# Mutating a nanobody against a LytR/AlgR family response regulator

The starting design is a 119-residue nanobody modelled on a LytR/AlgR family response regulator transcription factor from Thermoanaerobacterium thermosaccharolyticum.

Target sequence: MIRAIIAEDEDSLRREISRKVMGISDVKVEYITNEGKDLLNAILKVKPELAILDIKLPEMTGLEVVKNIRDLLPNTEIIFITSYEEYIKDAVRLYAADYIIKPINYERLFNKKEI

Starting nanobody: QVQLVESGGGLVQAGGSLRLSCAASGITSSIYIVGWYRQAPGKERELVAGIFWSDSDTYYADSVKGRFTISRDNAKNTVYLQMNSLKPEDTAVYYCAAYLLGRDGGQYWGQGTQVTVSS

In silico complex, binder last:
């Protein structure tokens, strides 16, 4: 069972990601949020196997959240989903499992959760 | 304790109709989404339809658009899937799932109901 957290600030995209991820075998969506500080608190509480995150989130960016938790939760797989290409190097340095440029390729997303 | 219970499955001839129900109990907080998912033997589970509780916004997989309708009863935490013009390829176990906000927070699954469409 892969416990997942989803963070995306745009409502229509958050809804899209949520309904797609909820259907994945062996995945349980534990938390869905739209802002970075809530995301940080949720990751530390849940200690998920998977976090699917936007880079640009209110209050605290997805990169900042991962910087705060990376050493504490080395086994949490991080997938960034974003409109921005310029943070790819930062994501690699934080050991992100994937960096997906919007619009989302869900086949790519589903293949990465298997790892 | 939160429970989701599906009902309404069965055997039906191609072109027929079935109505599935998902009754949710033990909920003490808000529902975010309820969805219907299905899994045929040897295939991955797939999203069929979903409804968001705040505004009743709906989603349908392309394979069921125009044939299936998701709806809800606001007074009873119950979601329905009306399935019309059924085809043999609709044969699967149908599951309801919900994501709840607040205290009950997280995703919950029903046990599933079998739908078999014969030609």
């Amino acid at each position: 069972m892969i416990r997942a957290i989803i963070a995306e600030d745009e409502d229509s995209l958050r809804r899209e990601i949520s309904r797609k991820v909820m259907g994945i075998s062996d995945v349980k969506v534990e938390y869905i949020t739209n802002e970075g500080k809530d995301l940080l608190n949720a990751i530390l509480k849940v200690k998920p196997e998977l976090a699917i995150l936007d880079i640009k989130l209110p209050e605290m960016t997805g990169l900042e959240v991962v910087k705060n938790i990376r050493d504490l939760l080395p086994n949490t797989e991080i997938i960034f989903i974003t409109s921005y290409e310029e943070y790819i190097k930062d994501a690699v340095r934080l050991y992100a499992a994937d960096y997906i440029i919007k619009p989302i390729n869900y086949e790519r997303l589903f293949n990465k959760k298997e790892i | 304790q939160v429970q989701l219970v599906e009902s309404g499955g069965g055997l039906v001839q191609a072109g027929g109709s079935l109505r599935l129900s998902c009754a949710a109990s033990g909920i003490t907080s808000s529902i975010y989404i309820v969805g219907w998912y299905r899994q045929a033997p040897g295939k991955e589970r797939e999203l069929v339809a979903g409804i968001f509780w705040s505004d009743s916004d709906t989603y349908y997989a392309d394979s069921v658009k125009g044939r299936f309708t998701i709806s809800r009863d606001n007074a009873k935490n119950t979601v329905y899937l009306q399935m019309n013009s059924l085809k043999p390829e609709d044969t699967a176990v149908y599951y309801c799932a919900a994501y709840l906000l607040g205290r009950d927070g997280g995703q919950y699954w029903g046990q599933g109901t079998q739908v078999t469409v014969s030609s």

Every structure, and every verdict on whether a mutation strengthens, weakens or preserves binding, is computed rather than measured. Numbering runs sequentially along each chain and follows no antibody scheme.

The nanobody spans a helix and a neighbouring strand. Its CDR2 residues F52, S54, D55 and D57 surround target R15, while I33, Y37, L47 and Y59 gather around target R19. In CDR3, Y99 and Q107 touch target M22 and hydrogen-bond to the strand's backbone. Each round makes one mutation in the current lead, initially this design.

## Round 1: Y59R

Bearing Y59R, the nanobody is predicted to bind less strongly than the current lead. In CDR2, Y59 rests against target R19, and the variant has no reliable pose. Replacing that ring with a positive charge probably brings repulsion. The lead keeps Y59.

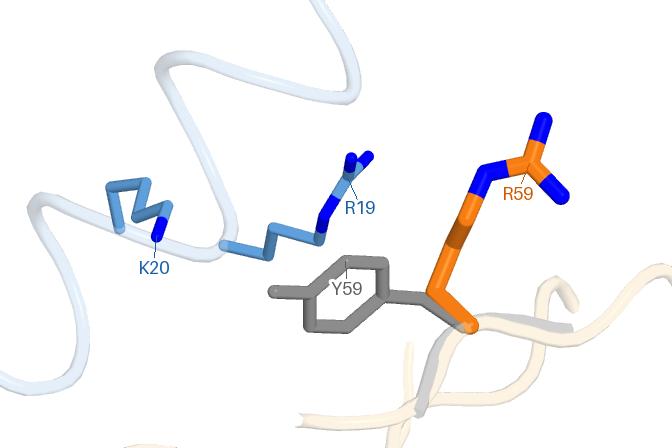
Y59R is laid onto the earlier pose near target R19 and K20, with the old side chain gray, the new one orange and target residues blue. These views use one predicted model apiece and draw its polar contacts as dashes; the description keeps to bonds found in a majority of the models.

## Round 2: R103A

The R103A variant is about equal to the current lead in predicted binding. Neither arginine nor alanine makes lasting contact from this CDR3 position, so there seems little to lose or gain. R103 stays.

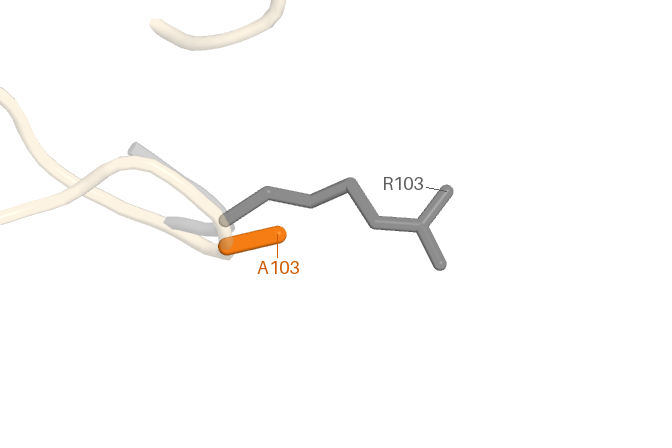
R103A is shown with no target residue close enough to draw.

## Round 3: S54G

S54G lowers the modelled affinity and is dropped. The serine in CDR2 hydrogen-bonds to target R15, whereas the glycine variant cannot be placed with confidence. Losing the hydroxyl, loosening the loop, or both could be responsible.

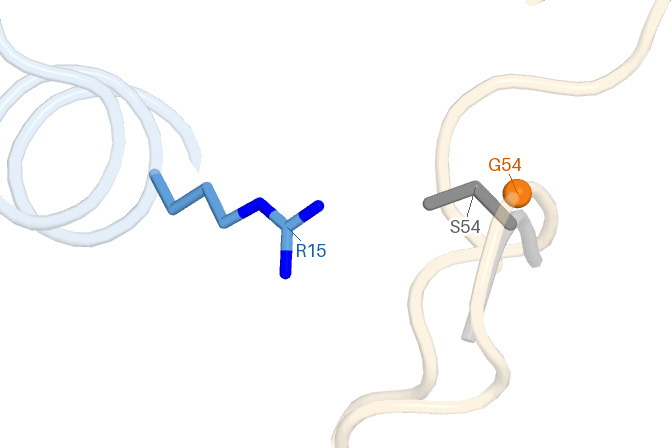
S54G is shown beside target R15.

## Round 4: G105A

With G105A, the nanobody is expected to bind with much the same strength. This CDR3 residue has no stable target partner before or after, and the added methyl appears harmless. The lead is unchanged.

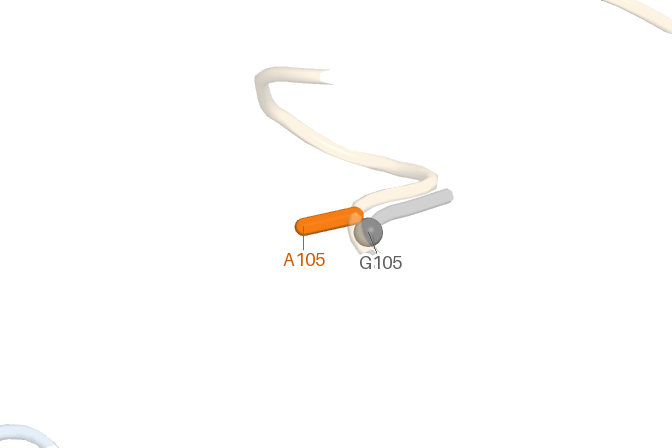
G105A appears without target residues, as none is near enough.

## Round 5: Y59P

The Y59P variant is a weaker predicted binder than the current lead and is set aside. Proline removes the ring lying against target R19, and no dependable pose emerges. It may also distort the backbone at the end of CDR2.

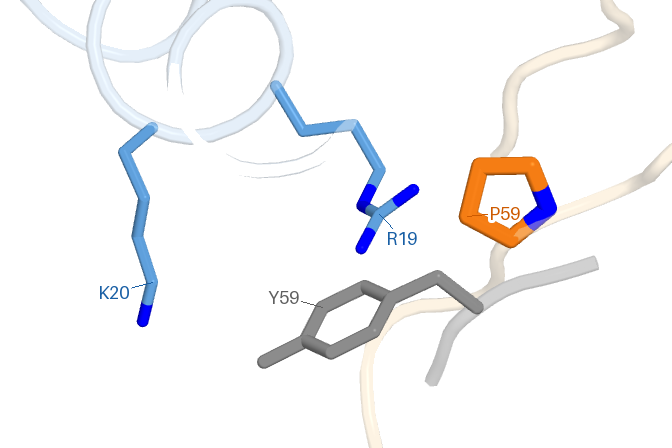
Y59P is shown with target R19 and K20.

## Round 6: D55W

D55W weakens computed binding. In CDR2, D55 forms a salt bridge with target R15, which a bulky, neutral tryptophan cannot reproduce. The lost charge pairing plausibly explains why the variant has no convincing placement. D55 stays.

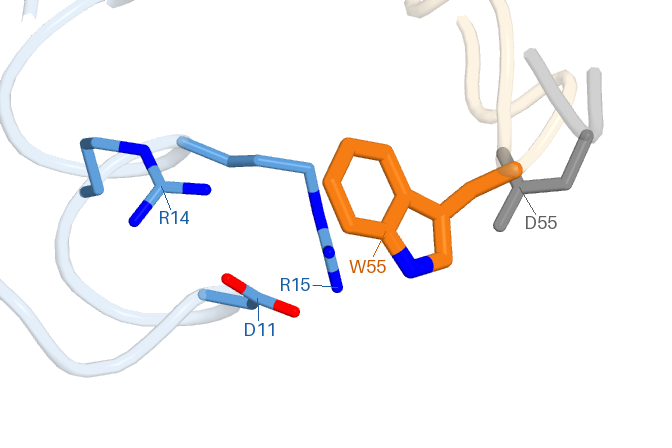
D55W is shown with target D11, R14 and R15.

## Round 7: Y32R

Carrying Y32R, the nanobody is predicted to bind less strongly. The CDR1 tyrosine leans on target I32, while the arginine variant's pose is uncertain. A positive side chain probably suits neither that hydrophobic contact nor the target's nearby R14 and R15. The lead keeps Y32.

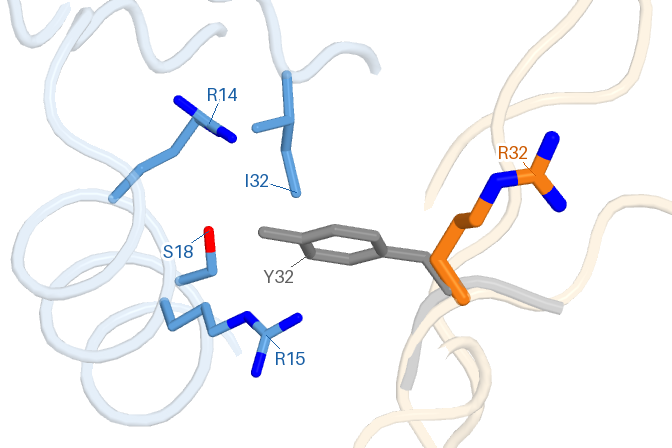
Y32R is overlaid on the earlier pose with target R14, R15, S18 and I32.

## Round 8: Q107I

The Q107I variant is a weaker binder in the model and is discarded. In CDR3, Q107 lies against target M22 and V29 and hydrogen-bonds to their backbones, with a further main-chain bond to V29. Isoleucine's side chain cannot form hydrogen bonds, which may be why no reliable pose remains.

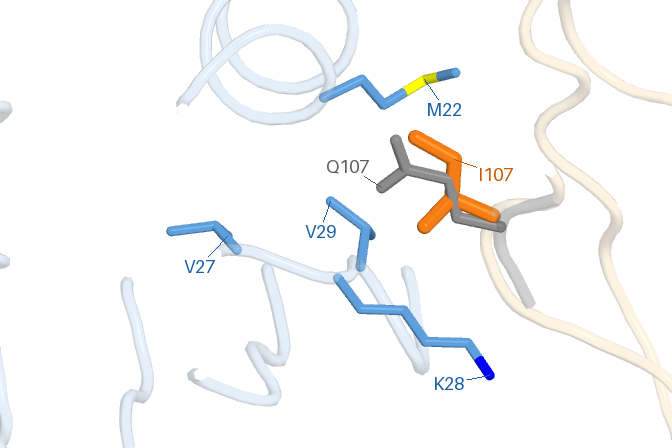
Q107I is overlaid on the earlier pose with target M22, V27, K28 and V29.

## Round 9: Y32Q

Y32Q reduces the expected affinity and is not kept. The ring that meets target I32 is gone, and the complex is poorly defined. Since neutral glutamine also does worse, charge alone is unlikely to explain the Y32R result; the tyrosine itself seems to matter.

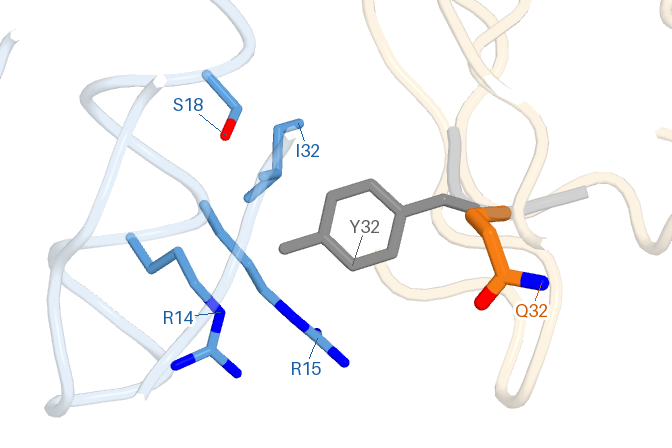
Y32Q is overlaid on the earlier pose with target R14, R15, S18 and I32.

## Round 10: Y99N

Bearing Y99N, the nanobody is predicted to bind far more strongly, and this variant becomes the current lead. In CDR3, Y99 spreads across target M22 and V29 through I32, hydrogen-bonding to the I32 backbone. The smaller N99 still touches target M22 and I32 but bonds to the V29 backbone instead.

The pose shifts as well. Binder Y32 gains packing against target R14 and a hydrogen bond to the R15 backbone, and binder L47 reaches target G23. Binder I33 leaves target R19, while binder Y37 loses its bond to the R19 backbone and its contact with M22. A short amide suits an exposed strand edge and may let the whole nanobody seat better.

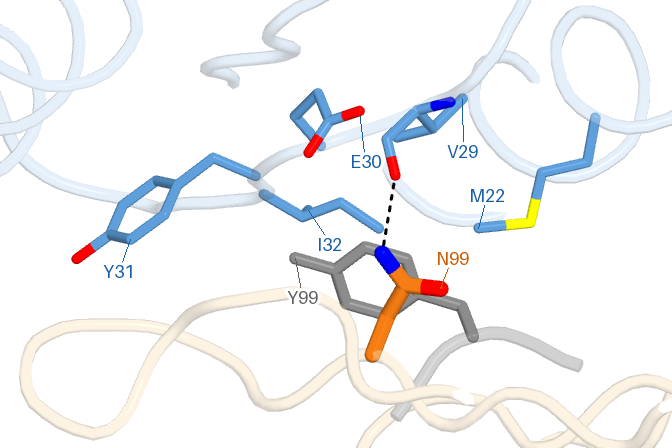
Y99N is shown with target M22 and V29 through I32.

## Round 11: Y59V

The Y59V variant is a far weaker predicted binder than the current lead and is dropped. Y59 still rests on target R19 after the shift, and valine yields no trustworthy pose. Together with arginine and proline, this suggests that the site needs a broad aromatic face.

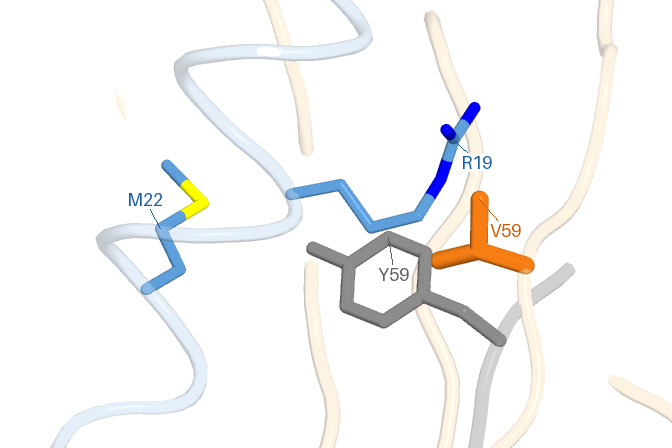
Y59V is shown with target R19 and M22.

## Round 12: G102S

G102S strengthens modelled binding and joins Y99N in the current lead. The CDR3 glycine uses its backbone to hydrogen-bond with target Y31 and the main chain of I32. Serine keeps the I32 bond and trades the Y31 bond for one to target N34.

Elsewhere, binder Y32 gains a hydrogen bond to target D11 and loses the one to the R15 backbone, and binder F52 now touches target R19. The benefit may come from the new N34 bond, these adjustments, or both.

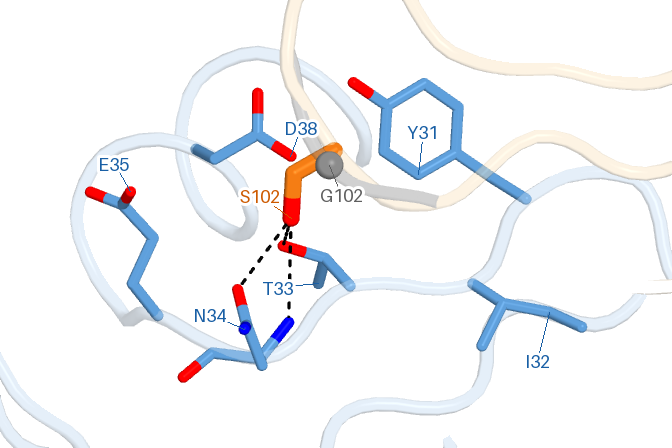
G102S is shown with target Y31 through E35 and D38.

## Round 13: Y32D

With Y32D, the nanobody is expected to bind far less strongly. Y32 now hydrogen-bonds to target D11 and R14 and nestles against R14 and I32. The aspartate variant has no settled pose, probably because it is too short for these contacts and shares the charge of D11. Y32 stays.

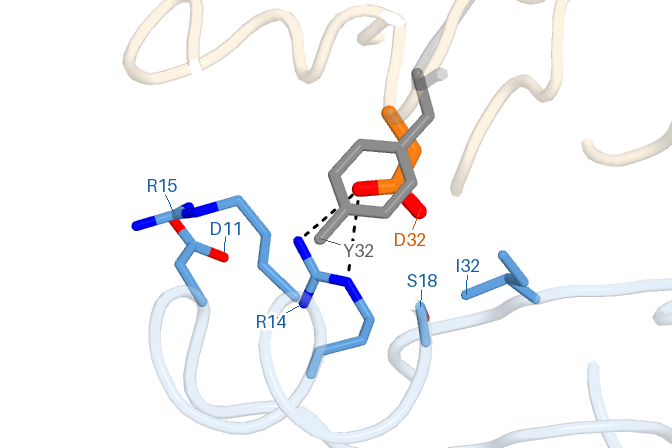
Y32D is shown with target D11, R14, R15, S18 and I32.

## Round 14: G106P

The G106P variant is a much weaker binder by computation and is discarded. In CDR3, G106 only grazes target E30 and Y31, so contacts do not explain the loss of a dependable pose. Proline may force an unsuitable loop shape.

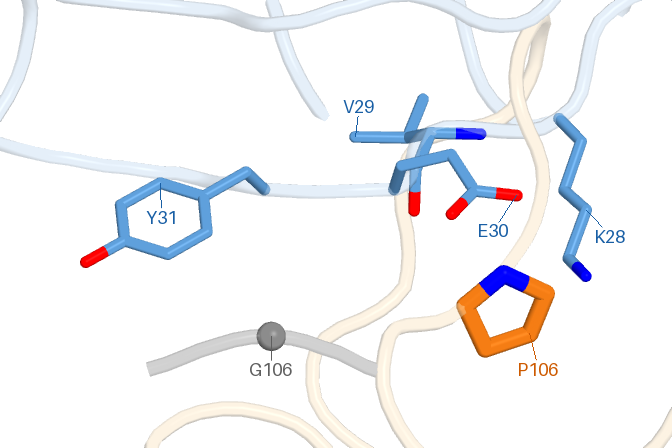
G106P is overlaid on the earlier pose with target K28 through Y31.

## Round 15: G106S

G106S leaves predicted affinity about where it is. Like glycine, serine just brushes target E30 and Y31. The position thus seems to accept a small side chain, pointing to proline's backbone constraints as the earlier problem. The lead keeps G106.

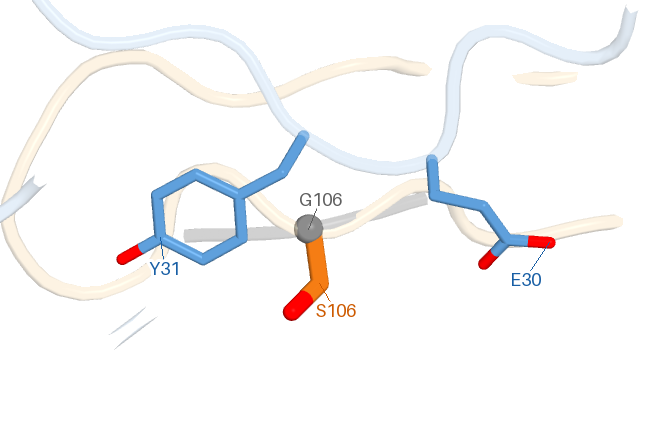
G106S is shown with target E30 and Y31.

## Round 16: R103A

Bearing R103A, the current lead binds with roughly unchanged predicted strength. Both arginine and alanine now skim target Y31 and D38. Despite the opposite charges, R103 apparently gains little from D38. The mutation is not carried forward.

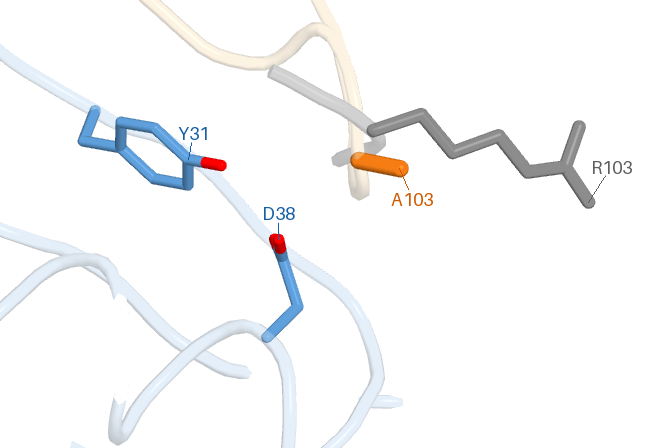
R103A is shown with target Y31 and D38.

## Round 17: S102R

The S102R variant is little different from the current lead in computed binding. Arginine preserves the main-chain bond to target I32 and replaces the N34 hydrogen bond with packing against target T33 and D38. The exchange appears even, and S102 stays.

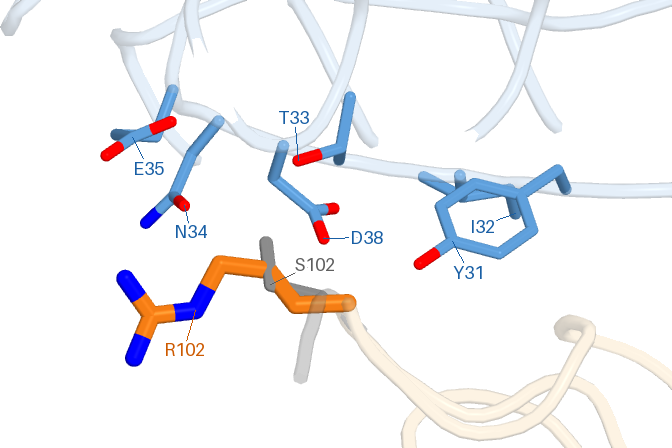
S102R is shown with target Y31 through E35 and D38.

## Round 18: Y32F

Y32F sharply lowers predicted affinity and is rejected. Phenylalanine sits against target R14, R15, S18 and I32, but the hydrogen bonds to D11 and R14 disappear. Binder L47 also loses target G23, and binder N99 loses target M22. Since only the hydroxyl is removed, its bonds likely help position the wider interface.

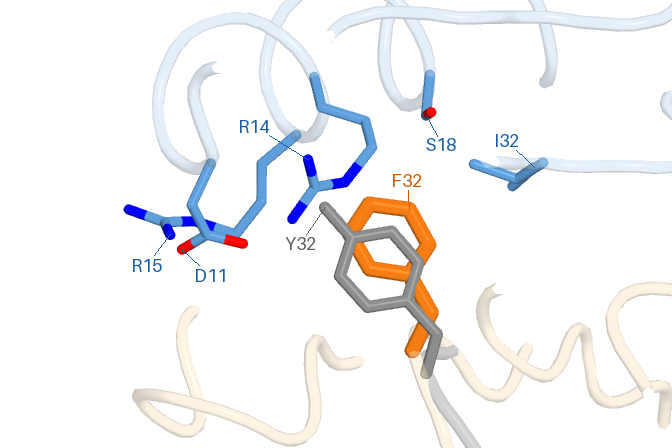
Y32F is shown with target D11, R14, R15, S18 and I32.

## The design with Y99N and G102S

The best design carries Y99N and G102S. It is predicted to bind far better than the start, with moderate confidence in the modelled interface.

Final nanobody: QVQLVESGGGLVQAGGSLRLSCAASGITSSIYIVGWYRQAPGKERELVAGIFWSDSDTYYADSVKGRFTISRDNAKNTVYLQMNSLKPEDTAVYYCAANLLSRDGGQYWGQGTQVTVSS

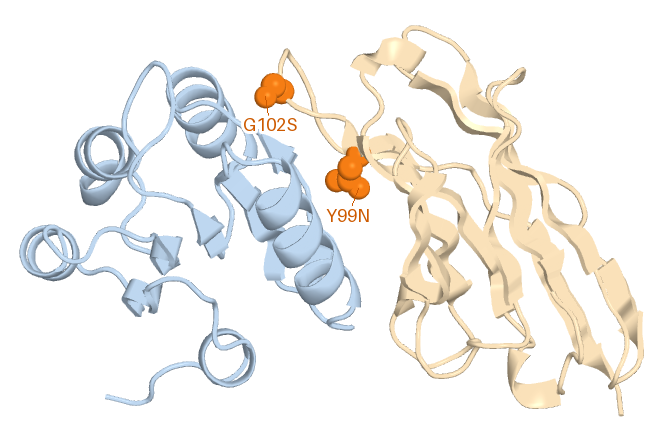
The final complex has the target in pale blue and the binder in pale orange, with the Y99N and G102S side chains as orange spheres.

## What this target wants from a binder

Along the target helix, the predictions favor aromatic and polar partners for the arginines. Binder position 32 calls for tyrosine, with its ring against target R14 and I32 and hydrogen bonds to D11 and R14. Target R15 is best served by the binder's S54 hydroxyl and D55 charge, alongside F52, and target R19 by the ring of Y59. Binder I33 and L47 cover target M22, though neither is varied here.

Along the strand, the predictions favor hydrogen bonds to the target backbone. The amides of binder N99 and Q107 engage target V29, while the main chains of Q107 and S102 pair with target E30 and I32, respectively. Binder L101 and W109 add packing, and serine and arginine serve about equally at 102.

The models disfavor replacing binder Y32, even with phenylalanine, removing the ring at 59, stripping the polar groups from 54, 55 or 107, keeping a bulky tyrosine at 99, and placing proline at 106. Alanine at 103 or 105 and serine at 106 are tolerated where tried, with no predicted gain.